Interviewer: The target is a DNA-binding protein from Actinomycetota.

Its sequence is: MAFRKAVQRLTTPVDELDREDLAAFCSARGFVPIPSIEPRTRVSTGGEVRSVRIVPRAGAPALEVTFSDGNASATAVFLGRRKIAGMAAGRKLAVTGMVALDGKQLMLYNPEYTFIG

The starting minibinder is: MKLDVEVYEKNDSGEYILQLTVVSDVPEDITDEEIEEYIAEAYEAFFEQFPEAAENPEKVKIRVELR

Designer: Every structure and outcome here is computed, and none is measured.

Interviewer: What do the binder edits Glu15 to Arg and Glu55 to Lys do?

Designer: The mutant scores above the starting design and becomes the parent. Neither position, on strand 2 and helix 2 respectively, holds a lasting target contact before or after. Both swap negative charge for positive, but the contacts don't explain the gain.

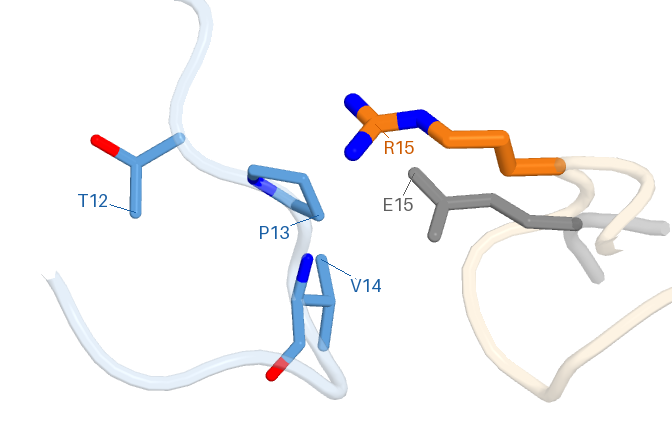
Glu15 to Arg is shown with target Thr12, Pro13 and Val14, with the old side chain gray, the new one orange and target residues blue. Here and below, any dashes link polar atoms that lie close in one sampled model; the text follows the consensus of the predictions, so the two can differ.

Interviewer: What about Gln19 to Arg, on strand 2?

Designer: It ranks higher and is carried forward. The glutamine grazes target Val52, Ala88 and Ala89, while the arginine grazes only Val52 and Ala88. The binder also repositions, which may matter more than these faint contacts.

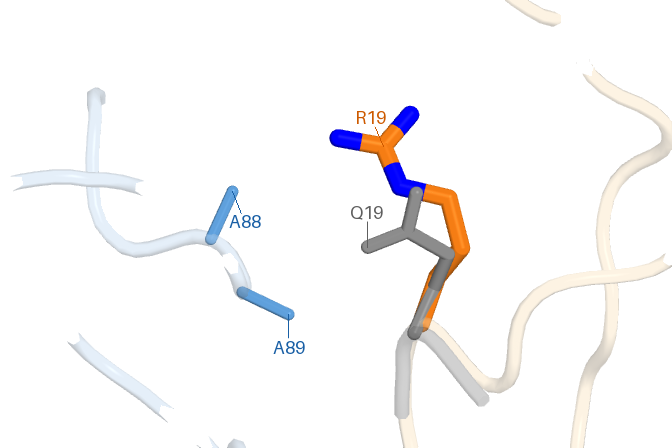
Gln19 to Arg is shown with target Ala88 and Ala89.

Interviewer: And Arg19 to Pro, Thr21 to Ile and Phe50 to His?

Designer: That mutant scores far below the parent, with no reliable placement on the target. In the parent, Thr21 makes backbone hydrogen bonds with target Val52 and Ile54, and the loop residue Phe50 rests on target Ala88. Proline lacks a backbone NH and could distort the pairing strand, though its effect isn't isolated.

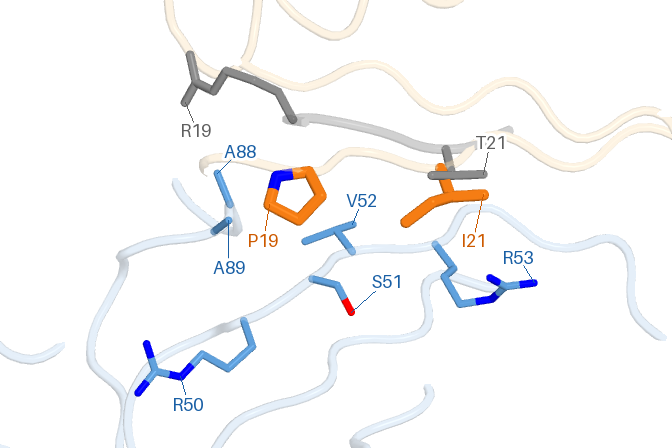
Thr21 to Ile and Arg19 to Pro appear with target Val52, Arg53, Ala88 and Ala89.

Interviewer: How do Ser24 to Trp, Gln49 to Ile and Arg67 to Glu fare?

Designer: Together they are predicted to be very damaging, and no convincing complex forms. The parent's Gln49, on helix 1, lies against target Lys83 and hydrogen-bonds to the backbone of target Ile84 and Met87. An isoleucine side chain cannot make those bonds, which is one plausible cause.

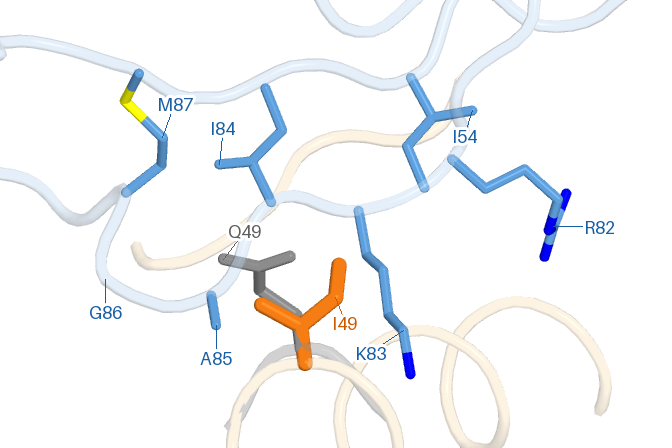
Gln49 to Ile is overlaid on the parent's pose beside target Lys83, Ile84 and Met87.

Interviewer: What happens with Arg19 to Tyr alone?

Designer: It ranks far lower. The arginine only brushes target Val52 and Ala88, yet with tyrosine the binder has no dependable pose. Perhaps a rigid ring fits poorly where flexible arginine or glutamine can be accommodated.

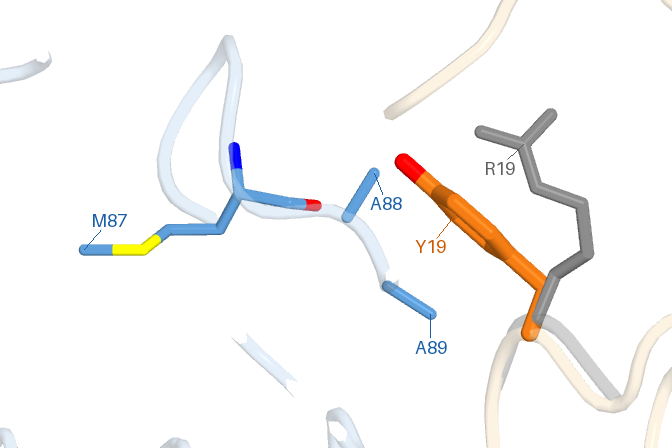
Arg19 to Tyr is overlaid on the parent's pose beside target Met87, Ala88 and Ala89.

Interviewer: What about Leu20 to Ser, Val23 to Met and Ser24 to Thr?

Designer: The mutant is far inferior by the score and cannot be placed with confidence. In the parent, Leu20 sits against target Val52 and Ile54, and Val23 against target Val55 and Pro56. Disturbing this hydrophobic match along strand 2 is a likely cost, but no single edit can be blamed.

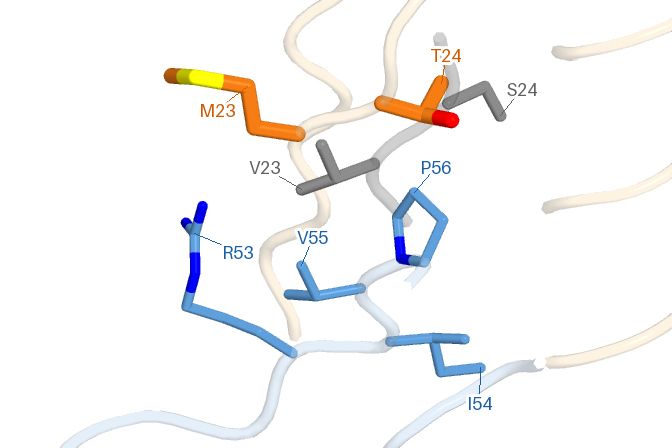
Val23 to Met and Ser24 to Thr are overlaid on the parent's pose beside target Ile54, Val55 and Pro56.

Interviewer: And Asp32 to Glu, on helix 1?

Designer: It is predicted to be tolerated, scoring about level, so the parent stays. Asp32 meets target Phe3 in the starting design but has no stable partner in the parent. The longer glutamate finds none either, although the pose moves.

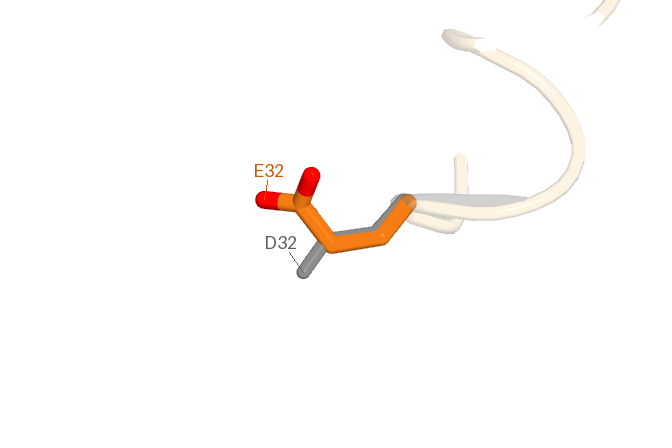
Asp32 to Glu is shown with the parent overlaid on the new pose and no target residue near enough to draw.

Interviewer: What comes of Glu6 to Asp, Phe47 to Tyr and Arg63 to Gln?

Designer: This mutant is superior by the score and becomes the parent. The positions lie on strand 1, helix 1 and strand 3, and none engages the target consistently in either form. The contacts leave the improvement unexplained.

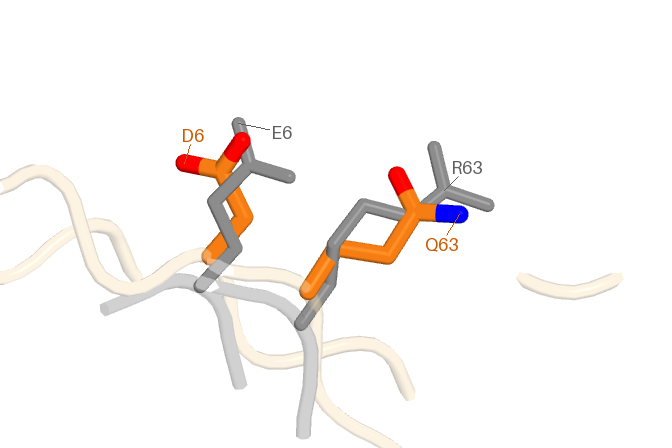
Arg63 to Gln and Glu6 to Asp are shown with no target residue near enough to draw.

Interviewer: How about Leu18 to Phe, Arg19 to Lys and Glu48 to Lys?

Designer: It scores far below the parent. The binder shifts, and position 18 trades a light touch on target Ala89 for packing against Ser51. Position 19 loses its faint contact with target Ala88, and position 48 its own with target Arg82. Lys48 also puts positive charge near target Lys83, which may be unfavorable.

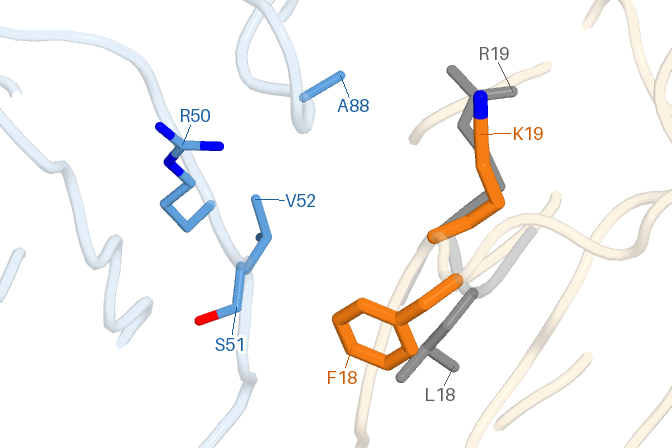
Leu18 to Phe and Arg19 to Lys appear with target Ser51, Val52 and Ala88.

Interviewer: And Glu48 to Gln with Gln49 to Trp?

Designer: The pair ranks far lower, despite added contacts. In an altered pose, Trp49 spreads over target Val52, Leu63, Arg82, Lys83, Ile84 and Met87, Gln48 makes a backbone hydrogen bond with target Lys83, and salt bridges appear to target Arg4 and Arg9. But Gln49's bonds to the target backbone at Ile84 and Met87 give way to a bond at Arg82. That specific polar fit may be worth more than broad packing.

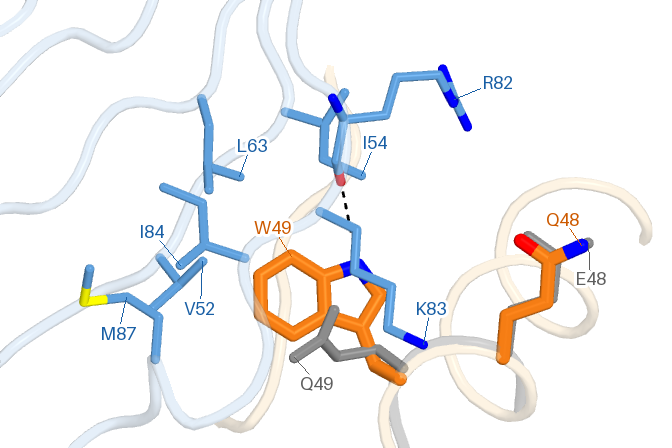
Gln49 to Trp and Glu48 to Gln appear with target Arg82, Lys83, Ile84 and Met87, with the parent overlaid on the new pose.

Interviewer: What do Thr21 to Ile, Ser24 to Gly and Gln63 to Arg do?

Designer: They score below the parent. Ile21 keeps the backbone pairing and the contact with target Arg53, Gly24 still skims target Pro56, and position 63 remains unengaged. Binder Glu48 even gains a salt bridge to target Arg82. The contacts don't account for the drop, though glycine might loosen the strand.

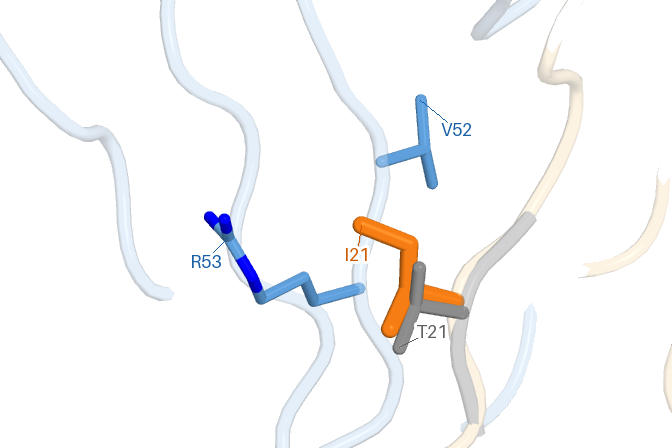
Thr21 to Ile is shown with target Val52 and Arg53.

Interviewer: And Val23 to Leu by itself?

Designer: It is predicted to be damaging. Both residues pair with the backbone of target Ile54 and lie against Val55 and Pro56. Valine branches closer to the backbone and generally suits strands better, so shape or strand preference may explain the difference.

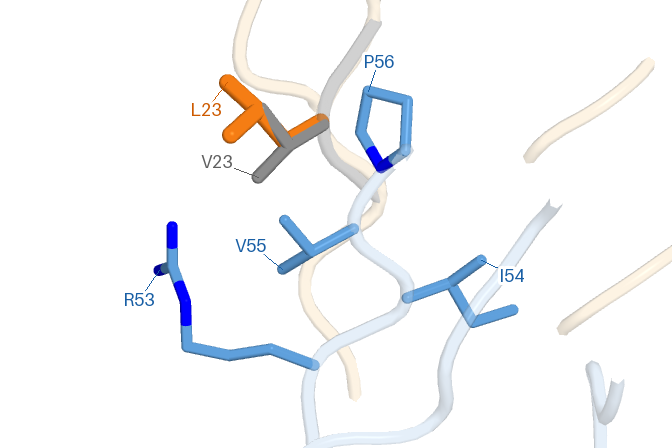
Val23 to Leu is shown with target Ile54, Val55 and Pro56.

Interviewer: What about Leu20 to Asn, Ser24 to Phe and Gln49 to Asn?

Designer: The mutant ranks far lower, and its placement is uncertain. Asn20 offers a polar group where leucine covers target Val52 and Ile54, Asn49 may be too short to reach the target loop's backbone, and Phe24 adds bulk near target Pro56. Any of these could contribute.

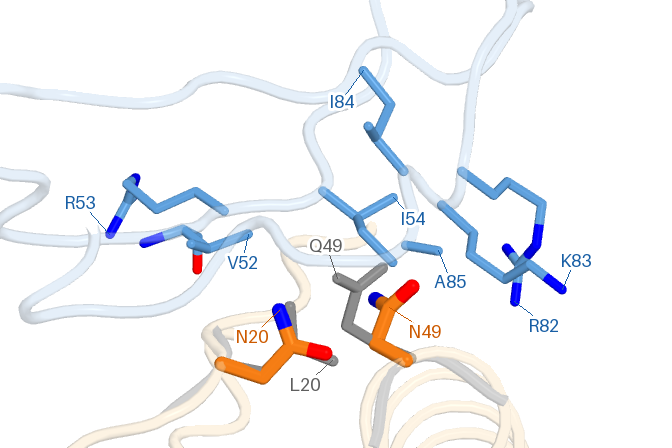
Gln49 to Asn and Leu20 to Asn are overlaid on the parent's pose beside target Val52, Ile54, Lys83 and Ile84.

Interviewer: How does Arg67 to Asn, on strand 3, fare?

Designer: It ranks about the same and isn't kept. Arg67 sits near the like charge of target Arg53, whereas Asn67 has no regular partner. The pose moves and binder Tyr8 settles against target Leu10, but removing the apparent repulsion brings no clear benefit.

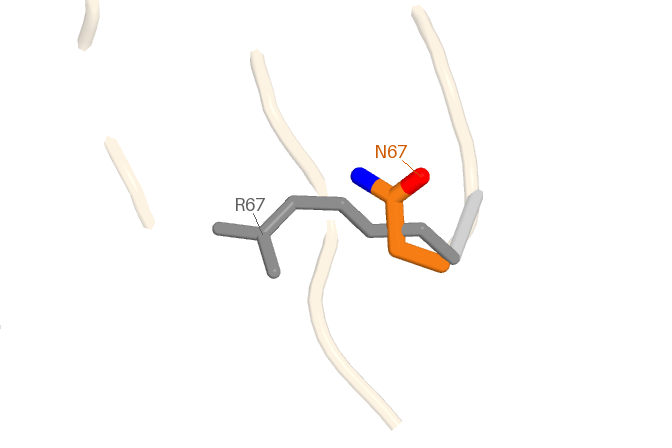
Arg67 to Asn is shown with the parent overlaid on the new pose and no target residue near enough to draw.

Interviewer: And Arg19 to Lys, Glu41 to Ala and Gln49 to Val?

Designer: That combination is far inferior by the score. In a shifted pose, Val49 and Glu48 lean on target Lys83, but the hydrogen bonds to target Ile84 and Met87 are gone. Lys19 grazes only target Val52, and position 41 has no lasting contact either way. The lost bonds are a plausible cause, though replacing Arg19 may also count.

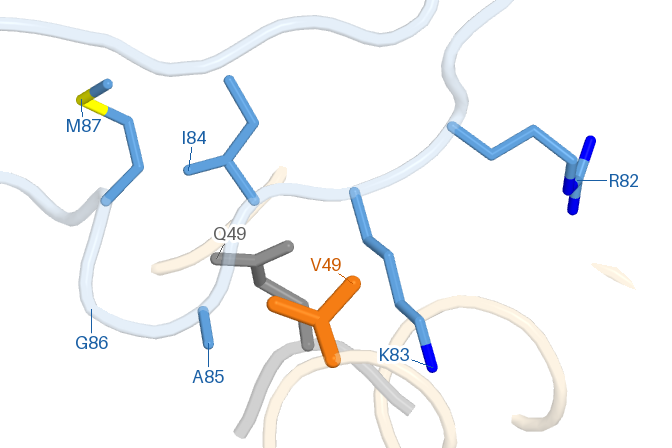
Gln49 to Val is shown with target Lys83, Ile84 and Met87.

Interviewer: What happens with Ser24 to Asp and Glu48 to Arg?

Designer: They are predicted to be very damaging, leaving no trustworthy pose. The parent's Glu48 lightly touches target Arg82 and Lys83, so arginine there could be repelled. Asp24 brings charge near the target's nonpolar Pro56, and the two effects can't be separated.

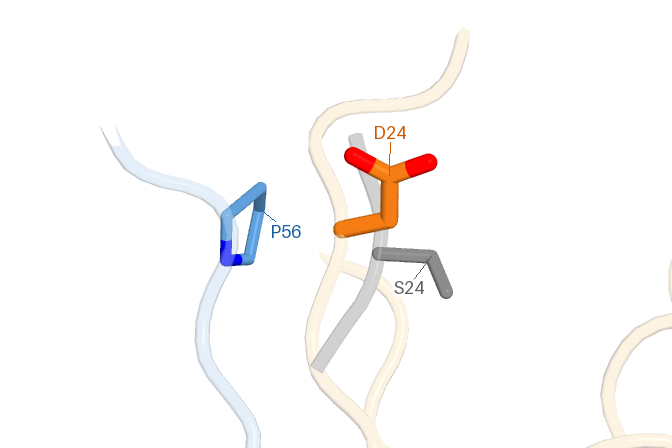
Ser24 to Asp is overlaid on the parent's pose beside target Pro56.

Interviewer: How about Asp4 to Gln with Ser24 to Ile?

Designer: The mutant scores below the parent. Position 4, on strand 1, still brushes target Arg53 but no longer offers an opposite charge. Ile24 loses serine's slight contact with target Pro56, which binder Asp25 now rests against. Either edit might be responsible.

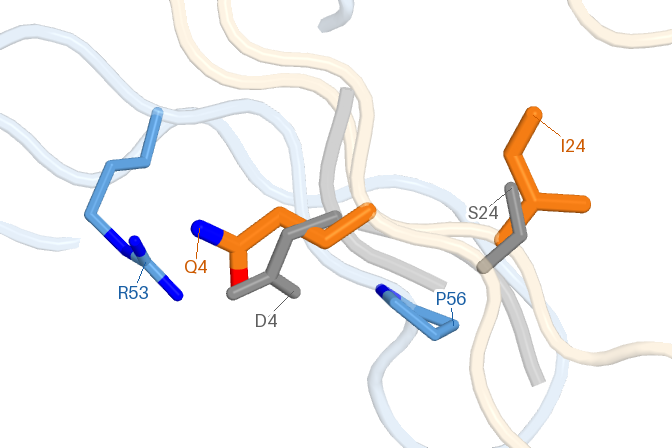
Asp4 to Gln and Ser24 to Ile appear with target Arg53 and Pro56.

Interviewer: And Arg19 to Gln, Thr21 to Ile and Phe50 to Val?

Designer: This mutant ranks far lower. As the binder moves, Gln19 bonds to the backbone of target Ala89, Ile21 keeps the strand pairing, and Asp4 and Asp6 form salt bridges with target Arg9. However, Val50 hardly reaches target Ala88, and Gln49 loses its bond to target Ile84. A poorer fit to that loop may outweigh the additions.

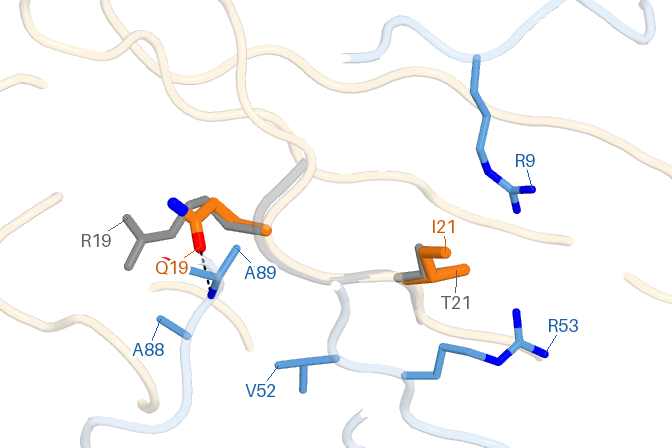
Thr21 to Ile and Arg19 to Gln appear with target Arg9, Val52, Arg53 and Ala89, with the parent overlaid on the new pose.

Interviewer: Which design is best overall?

Designer: The one carrying Glu6 to Asp, Glu15 to Arg, Gln19 to Arg, Phe47 to Tyr, Glu55 to Lys and Arg63 to Gln. It scores far above the start, and its interface is predicted with confidence.

Its sequence is: MKLDVDVYEKNDSGRYILRLTVVSDVPEDITDEEIEEYIAEAYEAFYEQFPEAAKNPEKVKIQVELR

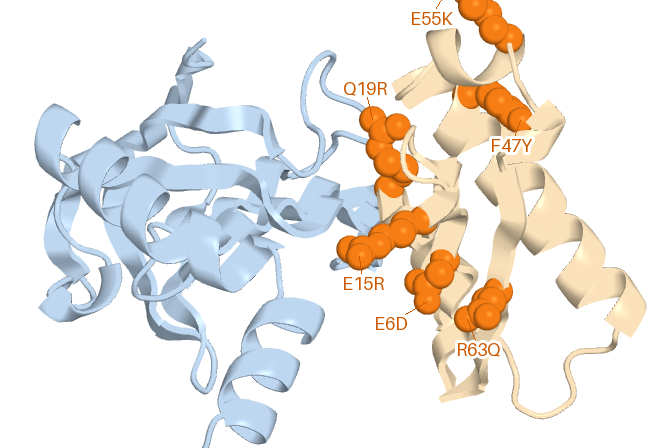
The final complex shows the target in pale blue and the binder in pale orange, with side chains that differ from the start as orange spheres.

Interviewer: What does this target want from a binder?

Designer: The predictions favor a binder strand that pairs with the backbone of target Val52 and Ile54 through Thr21 and Val23. Thr21 lies against target Arg53, while hydrophobic Leu20, Val22 and Val23 cover target Val52, Ile54, Val55 and Pro56. Single edits support valine over leucine at binder position 23, and arginine over glutamine or tyrosine at 19.

At the target loop, they favor binder Gln49, whose amide can reach the backbone of Ile84 and Met87, and the aromatic Phe50 against target Ala88. Every mutant replacing either ranks far lower, though always with other edits present. With the same caveat, the predictions argue against polar residues at binder position 20, positive charge at 48, proline at 19 and replacing Ser24. They favor preserving the strand pairing and the loop hydrogen bonds over collecting extra contacts elsewhere.